The target is FlgB from Mesoaciditoga lauensis, a rod protein of the flagellar basal body. The site is a helical surface that mixes small and hydrophobic side chains with charged and polar ones. The binder is an antibody Fv with a heavy chain (HC) and a light chain (LC), each numbered sequentially. All structures and binding effects here come from computation, and none has been measured.

Target sequence: MFQGIDLLQSAMGVSSLTNQVIANNIANADTPNFKASYVAAQVQSNPERVEGQVITDTSTSISNDGNNVDINQQMALLAENTIKYETLTLLTSMSFKRYSDVLTNV

Starting design: VH: EVQLQQSGTVLARPGTSVKMSCKASGYTSTLAFFHWVKQRPGQGLEWIGSILAGFDATNYKQKFKGKAKLTAVTSASTAYMEVNSLTNEDSAVYYCTRTGLTMRLNYWGQGTLVTVSA VL: DIQMTQTTSSLSASLGDRVTIGCRASQDIGYILNWYQQKPDGAVRLLIYYVTLLHSGVPSRFSGSGSGTHFSLTISNLEQEDIGTYFCHQLRNLKWTFGSGTKLEIK

Predicted structure:
């Protein structure tokens, strides 16, 4: 069994969810009273995996209209999440390629 | 708090190899990258390559493929870099850094000075 | 490869000044850029990740801006401890390149 492949796959799923949440925040940057959400991720055991929870930030407003979306911050977080996803994809591909030769050349 | 301790100064002859280490202490996870960066005297920083500890997965800048070899011992939280066929161009300070998967947590070692002279 | 240009190699400023350090990418890198400080003794630390996000423990007088190909690091209310060399760093496609650095000195 690939150690860590389930962890990598679950992490990619949480990263995909994070991308959707950030995109939703950006789409609502001009929506009155909109509160940005984020994904809180935790590593679990047995099996080792990443789980994500969507949390809405109801704290202090940044804008006049009760909206707390900071567009420049959200774009930066989207870029960070893009790098995270690309990194996880690369690592998964490297892990799969390393083992696929063993599995196909028995 | 993660701290990175690098191995000491190396004086080496041309044509030989050097293997340097970077040991992480403090809280660390199994999914962490170690990255290696070269800085020649009076010059900027140059990325050499990266290794994901626990998977022995490596990614090198093209000019360093075959020149540098990255390894890691996960149980010792230690990454290694071996630079072979040393020349004067390899005289530099070599930094290790460590990140998680988001590439935002970046811990730097103190650097290892390598001097190559005949 | 993506080239990172810091045209100002050194900069002198007075305590309390507002200082801006520029960085330019040879192609569009979006927000995928970090800033680092190298102290005179060689120690390197992360200041800002992904253009605008402040690293833990870095004073709020540091800020970053830009996108695409043009980026800036700003230090407001310059302090003695800010002496050092500042590097931008692009991370696209996991093929990393650094700017040549801008050395900051206090008059």
């Amino acid at each position: 069994m690939f150690q860590g492949i389930d962890l990598l796959q679950s992490a990619m799923g949480v990263s995909s969810l994070t991308n959707q949440v950030i995109a939703n925040n950006i789409a609502n940057a001009d929506t009155p009273n909109f509160k940005a959400s984020y994904v809180a991720a935790q590593v679990q055991s047995n099996p080792e995996r990443v789980e994500g929870q969507v949390i809405t930030d109801t704290s202090t407003s940044i804008s006049n209209d009760g909206n707390n979306v900071d567009i420049n911050q959200q774009m930066a977080l989207l870029a960070e999440n893009t790098i995270k996803y690309e990194t996880l994809t690369l690592l998964t591909s490297m892990s799969f390629k390393r083992y696929s030769d063993v599995l196909t050349n028995v | 708090e993660v701290q990175l301790q690098q191995s000491g100064t190396v004086l080496a002859r041309p044509g030989t190899s050097v293997k340097m280490s970077c040991k992480a202490s403090g809280y660390t996870s199994t999914l962490a990258f170690f990255h290696w960066v070269k800085q020649r005297p009076g010059q900027g920083l140059e990325w050499i390559g990266s290794i994901l500890a626990g998977f022995d997965a490596t990614n090198y800048k093209q000019k360093f493929k075959g020149k540098a070899k990255l390894t890691a011992v996960t149980s010792a939280s230690t990454a290694y870099m071996e630079v072979n066929s040393l020349t004067n161009e390899d005289s530099a300070v070599y930094y290790c850094t460590r990140t998680g998967l988001t590439m935002r947590l970046n811990y730097w070692g103190q650097g290892t000075l390598v001097t190559v002279s005949a | 490869d993506i080239q990172m240009t810091q045209t100002t190699s050194s900069l002198s400023a007075s305590l309390g000044d507002r200082v801006t350090i520029g960085c330019r990418a040879s192609q569009d890198i979006g927000y995928i850029l970090n800033w680092y400080q190298q102290k005179p003794d060689g120690a390197v630390r992360l200041l800002i990740y992904y253009v605008t996000l402040l690293h833990s423990g870095v004073p709020s007088r540091f800020s970053g801006s830009g996108s695409g190909t043009h980026f800036s690091l700003t230090i407001s209310n310059l302090e003695q401890e800010d002496i050092g060399t500042y590097f931008c760093h692009q991370l696209r496609n996991l093929k990393w390149t650094f700017g040549s650095g801008t050395k900051l000195e206090i008059k």

The site runs from target N72 to R98, with the LC mainly over the first half and the HC over the second. Binder residues always carry HC or LC, and unprefixed residues belong to the target. Each trial mutates the parent sequence, the best design so far, and is compared with it.

## Trial 1

What happens when HC F55M in CDR-H2 is paired with LC L53N in CDR-L2?

Result: The pair is predicted to be deleterious. HC F55 packs against target L8, whereas the flexible methionine only grazes L8, S95 and R98. LC N53 loosens leucine's contact with A76, and LC Y50 also leaves A76. Reduced packing may explain the loss, though neither mutation is isolated.

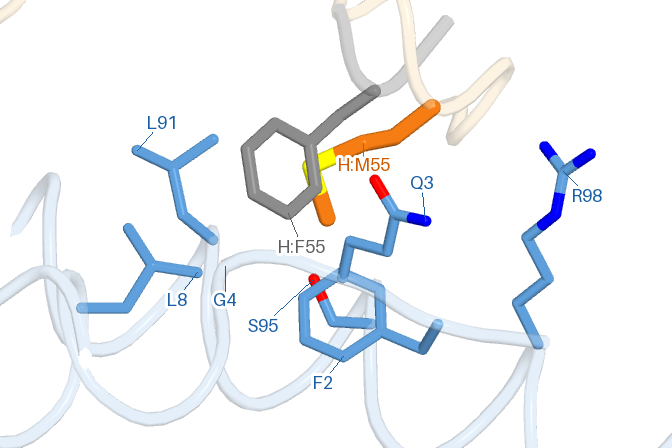
HC F55M near target L8, S95 and R98, with the old side chain gray, the new one orange and target residues blue. Throughout, dashed lines are the polar contacts of just the one model drawn; the description keeps to bonds found in a majority of the models.

## Trial 2

How does the complex respond to HC N106P in CDR-H3 and LC T52S in CDR-L2?

Result: These mutations are predicted to destabilize it. LC T52 brushes target N72, Q73 and A76, and serine, lacking the methyl group, loses that hold. HC position 106 has no lasting contact either way, so any effect of proline is probably indirect, through loop shape.

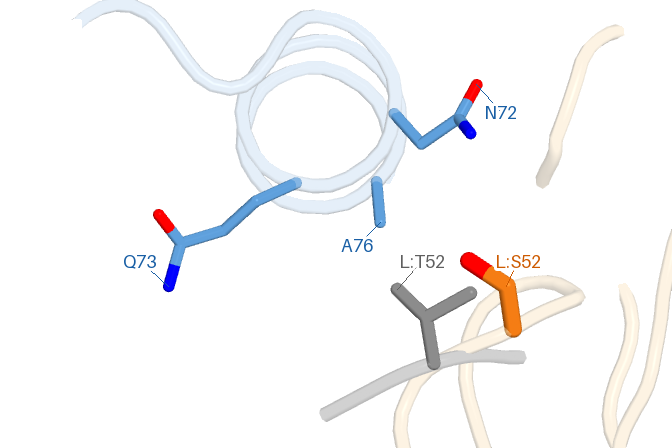
LC T52S beside target N72, Q73 and A76.

## Trial 3

What follows from HC L101D in CDR-H3 with LC N93H in CDR-L3?

Result: The combination is predicted to be strongly deleterious. In the parent sequence, HC L101 packs against target L88 and LC N93 lightly touches E86. The variant cannot be placed reliably, so its contacts are unknown. A carboxylate beside a hydrophobic leucine is a plausible cause.

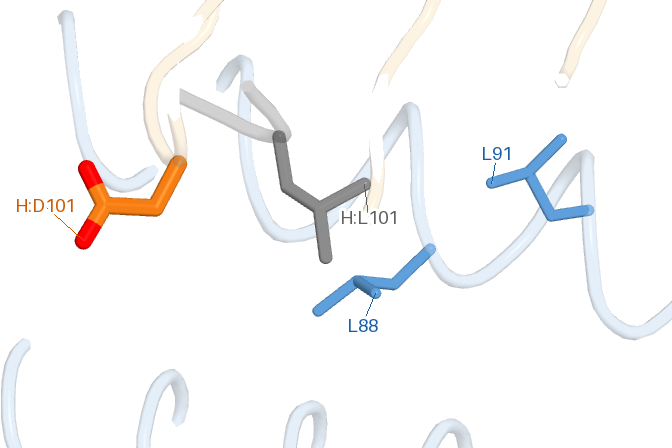
HC L101D overlaid on the parent's pose, with target L88 and L91.

## Trial 4

How does LC L53N fare alongside LC L91P in CDR-L3?

Result: The pair is predicted to be neutral and is not kept. LC N53 again loosens the contact with target A76, while LC position 91 skims I83 as either leucine or proline. HC M103 gains packing on T87. Neither leucine appears essential.

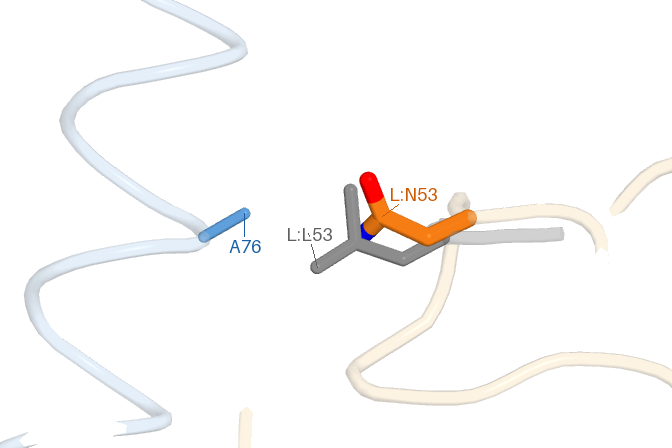
LC L53N near target A76, with the old binder overlaid on the new pose.

## Trial 5

What do HC L101R and LC Y50L, in CDR-L2, do together?

Result: They are predicted to destabilize the complex severely, and no dependable pose emerges. The parent's LC Y50 covers target A76, A79, E80 and I83, a stretch that leucine may be too small to span. Arginine also puts charge where HC L101 meets L88. Either could be responsible.

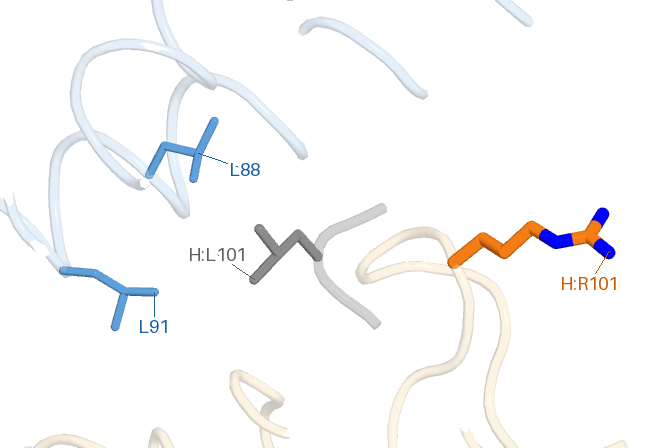
HC L101R superimposed on the parent's pose, near target L88 and L91.

## Trial 6

What is the effect of HC F33M in CDR-H1 with LC T52Q?

Result: The effect is predicted to be deleterious, and the variant's placement is uncertain. HC F33 rests on target T87 and L91, where a rigid ring may fit better than methionine. Glutamine lengthens a side chain that only brushes N72, Q73 and A76, with unknown consequences.

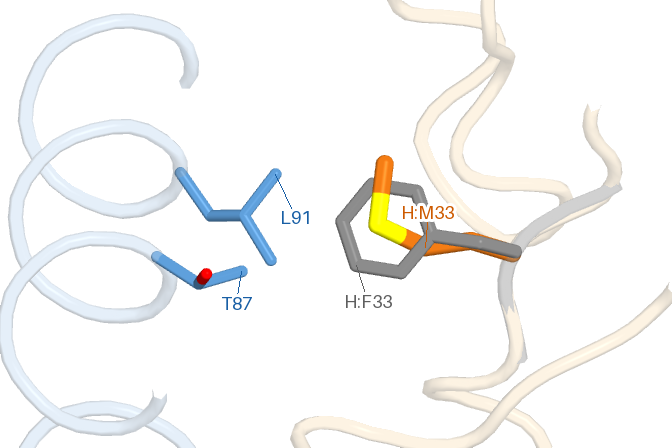
HC F33M laid onto the parent's pose, with target T87 and L91.

## Trial 7

Where does HC L101S with LC Y50R lead?

Result: This pairing is predicted to be highly deleterious, with no trustworthy pose. Serine removes most of the side chain that meets target L88. Arginine could in principle pair with E80, but it gives up the ring lying over A76, A79 and I83. Lost nonpolar contact is a likely explanation.

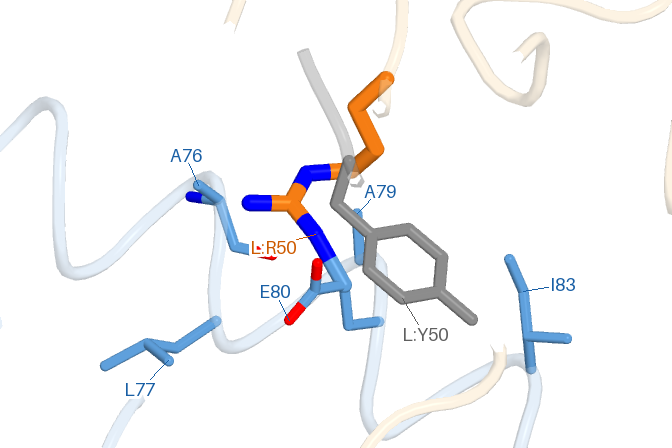
LC Y50R with target A76, A79, E80 and I83.

## Trial 8

What if LC Y50R comes with HC R104Y in CDR-H3, exchanging tyrosine and arginine between the chains?

Result: The exchange is predicted to destabilize the complex greatly. It removes both the salt bridge from HC R104 to target E80 and the LC Y50 ring. The pose is unresolved, but the two groups do not seem interchangeable between these positions.

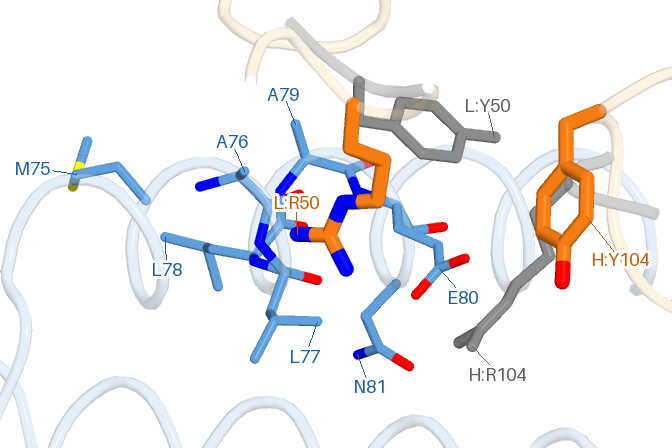
LC Y50R and HC R104Y overlaid on the parent's pose, around target A76, A79 and E80.

## Trial 9

How do two aliphatic replacements, HC F33L and HC F55I, perform?

Result: Together they are predicted to be deleterious. HC L33 keeps target L91 but loses T87. HC I55 trades L8 for F2 and S95 and gains a backbone hydrogen bond to R98. HC L31 picks up L8, while LC Y50 loses A79. The new peripheral contacts apparently fail to offset the central losses.

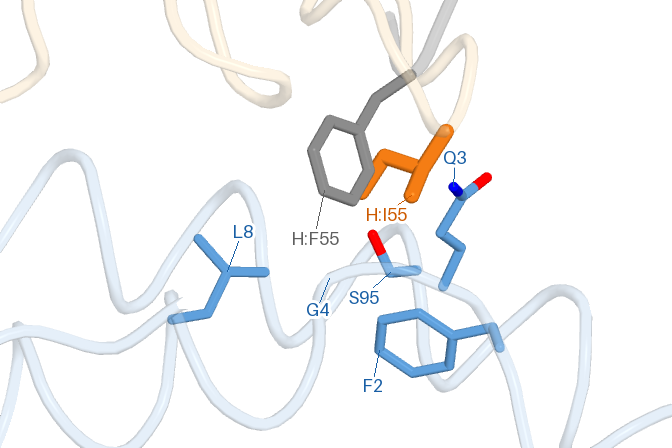
HC F55I among target F2, L8 and S95.

## Trial 10

What comes of HC L31N in CDR-H1 and HC L52G in CDR-H2?

Result: The change is predicted to be neutral, so the parent sequence stays. HC position 31 has no persistent contact before or after. Glycine gives up the packing of HC L52 on target L91, which suggests that this contact contributes little here.

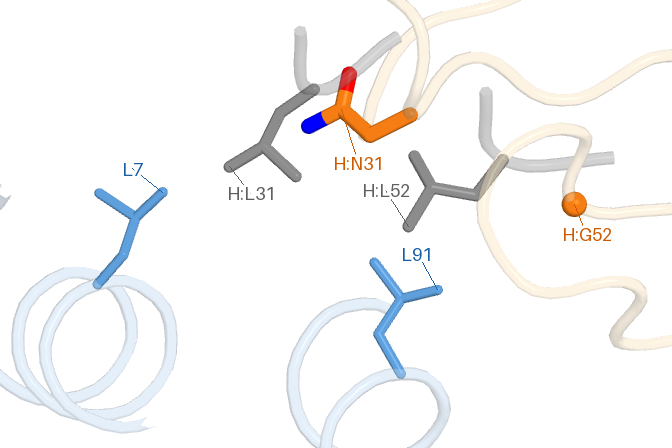
HC L31N and HC L52G, with target L7 and L91.

## Trial 11

What happens with HC L52M, HC F55Y, HC R104G and, in CDR-L1, LC Y31F?

Result: The set is predicted to be strongly deleterious and yields no reliable pose. Three fairly conservative mutations affect residues that pack on target L91, L8, M75 and A76. HC R104G removes the charge that pairs with E80, making it the leading suspect, though it is not tested alone.

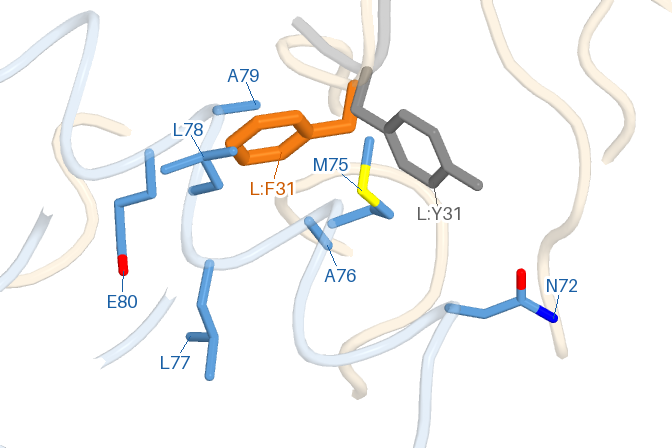
LC Y31F superimposed on the parent's pose, near target N72, M75 and A76.

## Trial 12

What do HC F55M, HC R104K, LC T52I and LC L91N do as a group?

Result: They are predicted to stabilize the complex, and all four enter the parent sequence. LC I52 packs against target N72, Q73 and A76, which threonine only brushes, so its extra nonpolar bulk may help. HC K104 preserves the E80 salt bridge, and framework residue LC Y49 gains packing on E80. HC M55 trades L8 packing for a backbone hydrogen bond to R98, while LC N91 still just skims I83. HC F55M also appears in the deleterious trial 1, so its own contribution is unclear.

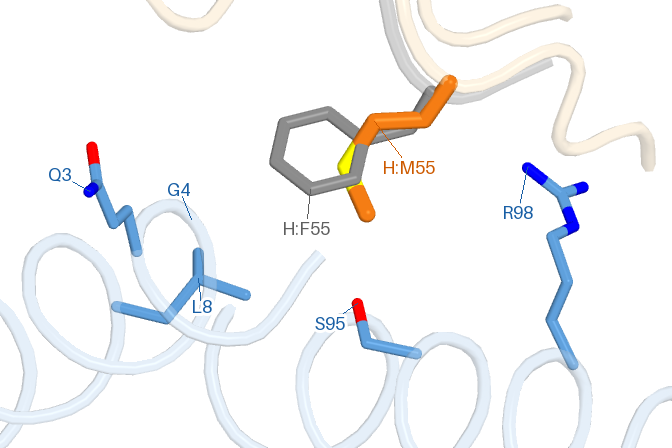
HC F55M with target L8, S95 and R98.

## Trial 13

What does HC L52K with LC L53N do to this parent sequence?

Result: The pair is predicted to be beneficial and is carried forward. HC K52 packs on target L91 as leucine does, since lysine's hydrocarbon stem can serve as a nonpolar surface. LC N53 loosens its A76 contact, and LC I32 gains packing on A79. These small shifts do not clearly explain the improvement.

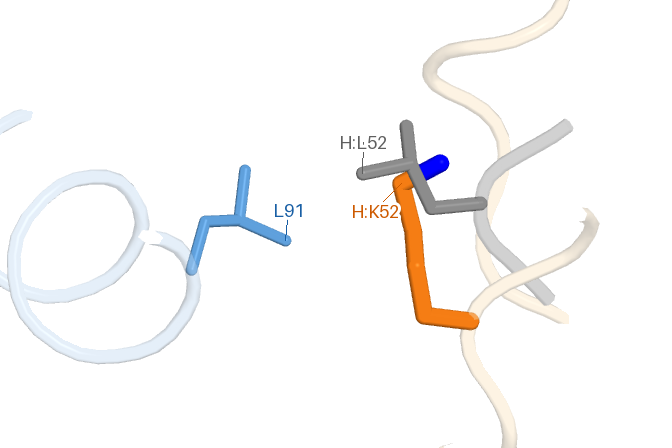
HC L52K beside target L91.

## Trial 14

How does the design respond to HC T58Y in CDR-H2 and HC N106D?

Result: These mutations are predicted to stabilize the complex, and both are kept. HC T58 makes no lasting contact, but tyrosine reaches target L90 and M94, a hydrophobic patch suited to a ring. HC A57 gives up M94. HC position 106 remains out of contact, so the ring is the likelier contributor, although an indirect effect of aspartate is possible.

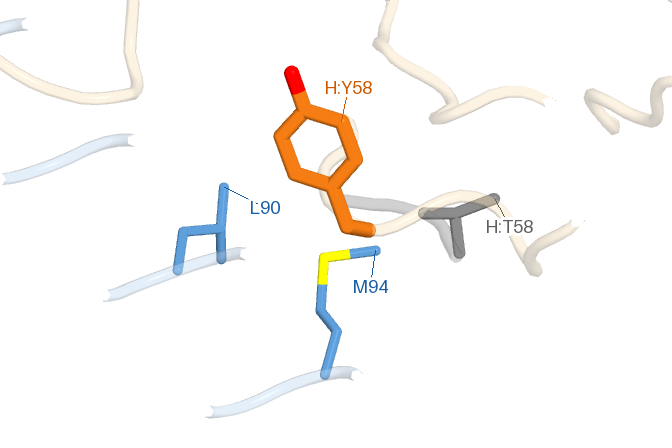
HC T58Y with target L90 and M94.

## Trial 15

What results from LC Y31N, LC I32N, LC Y50T and LC N53I, across CDR-L1 and CDR-L2?

Result: The set is predicted to be highly deleterious. LC Y31 hydrogen-bonds to target N72 and packs on M75 and A76, whereas asparagine merely grazes M75 and A79. LC N32 keeps I83 but loses A79, and LC T50 covers A76 and A79 instead of A79, E80 and I83. The pose shifts: HC K52 leaves L91 and M94, and HC G54 loses its backbone bond to R98. New packing by LC I53 on A76 and LC L94 on L90 does not compensate. The large LC side chains may help position the whole Fv.

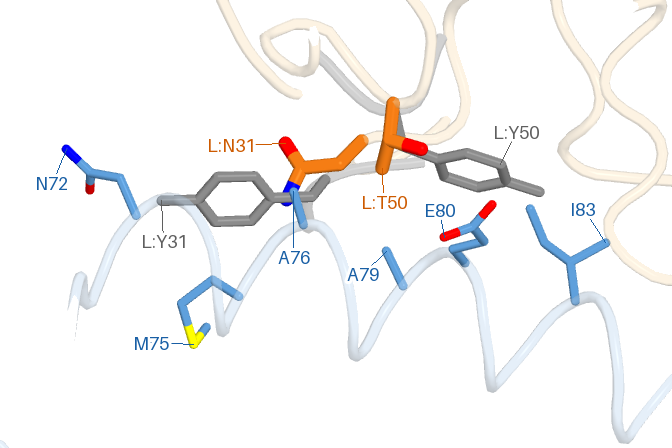
LC Y50T and LC Y31N along target N72, M75, A76, A79, E80 and I83.

## Trial 16

What is the outcome of HC L101F with LC Y50N?

Result: Together they are predicted to destabilize the complex sharply. HC F101 keeps target K84 and L88, but packing replaces the backbone hydrogen bond to T87. LC N50 retains A79 and E80 and loses I83. Although LC L94 gains L90, HC K52 leaves M94, LC Y49 leaves E80, and the HC K104 salt bridge breaks. Disruption around E80 may be the main cost.

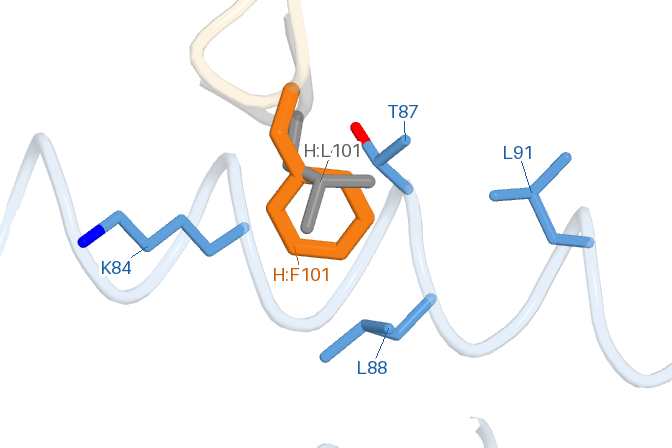
HC L101F among target K84, T87, L88 and L91.

## Trial 17

How do two ring substitutions, HC Y58H and LC Y31F, fare?

Result: They are predicted to be deleterious. The smaller, more polar histidine loses target L90 and M94, and HC A57 returns to M94. LC F31 packs on N72, M75 and A76 but has no hydroxyl to hydrogen-bond with N72. Either loss could matter.

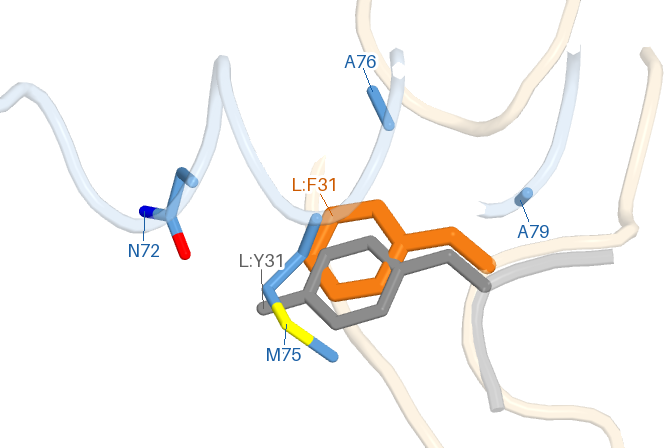
LC Y31F with target N72, M75, A76 and A79.

## Trial 18

What happens with HC F33A, HC T102N in CDR-H3, LC Y31M and LC Y50V?

Result: The combination is predicted to be strongly deleterious, with no dependable placement. It removes rings that contact the target from N72 to L91 and alters HC T102, which packs on E80. So much lost aromatic surface probably matters, but the individual effects cannot be separated.

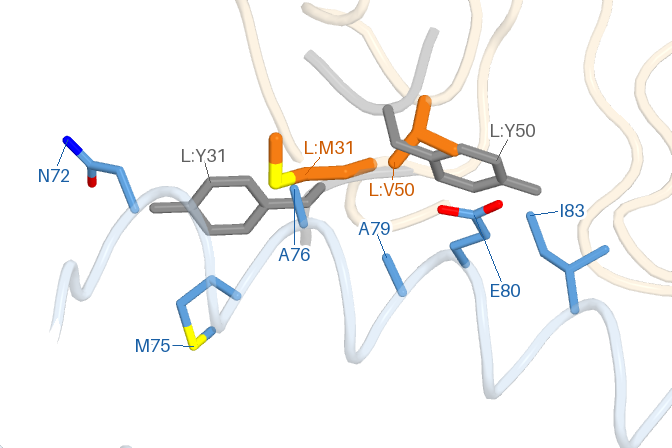
LC Y50V and LC Y31M near target M75, A76, A79, E80 and I83.

## What the target wants

The best design comes from trial 14. It carries HC L52K, F55M, T58Y, R104K and N106D, and LC T52I, L53N and L91N. It is predicted to be strongly beneficial relative to the start, and its interface is modelled with confidence.

Final design: VH: EVQLQQSGTVLARPGTSVKMSCKASGYTSTLAFFHWVKQRPGQGLEWIGSIKAGMDAYNYKQKFKGKAKLTAVTSASTAYMEVNSLTNEDSAVYYCTRTGLTMKLDYWGQGTLVTVSA VL: DIQMTQTTSSLSASLGDRVTIGCRASQDIGYILNWYQQKPDGAVRLLIYYVINLHSGVPSRFSGSGSGTHFSLTISNLEQEDIGTYFCHQNRNLKWTFGSGTKLEIK

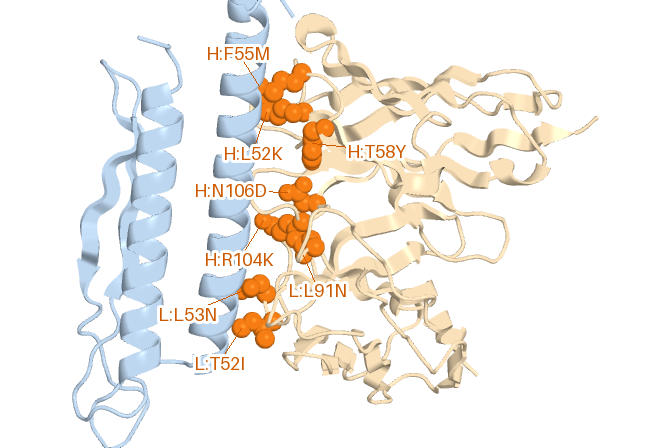
The final complex, with the target pale blue, the binder pale orange and side chains that differ from the start as orange spheres.

The predictions favor broad side chains lying along the helical face. At one end, they favor tyrosine at LC 31 for target N72, M75 and A76, and isoleucine at LC 52 for N72, Q73 and A76. In the middle, LC Y50, LC I32 and HC M103 cover the patch around A79 and I83. Farther along, HC L101 meets K84 and L88, HC F33 meets T87 and L91, and HC Y58 reaches L90 and M94.

Polar contacts complete the modelled interface: lysine or arginine at HC 104 pairs with E80, LC R92 pairs with E86, and the CDR-H2 backbone bonds to R98. HC 52, LC 53 and LC 91 appear more permissive.

The predictions argue against replacing LC Y50, LC Y31, HC F33 or HC L101, or removing the positive charge at HC 104. Every variant that does so fares worse, although each carries other mutations, so the evidence is firmer for the pattern than for any single residue.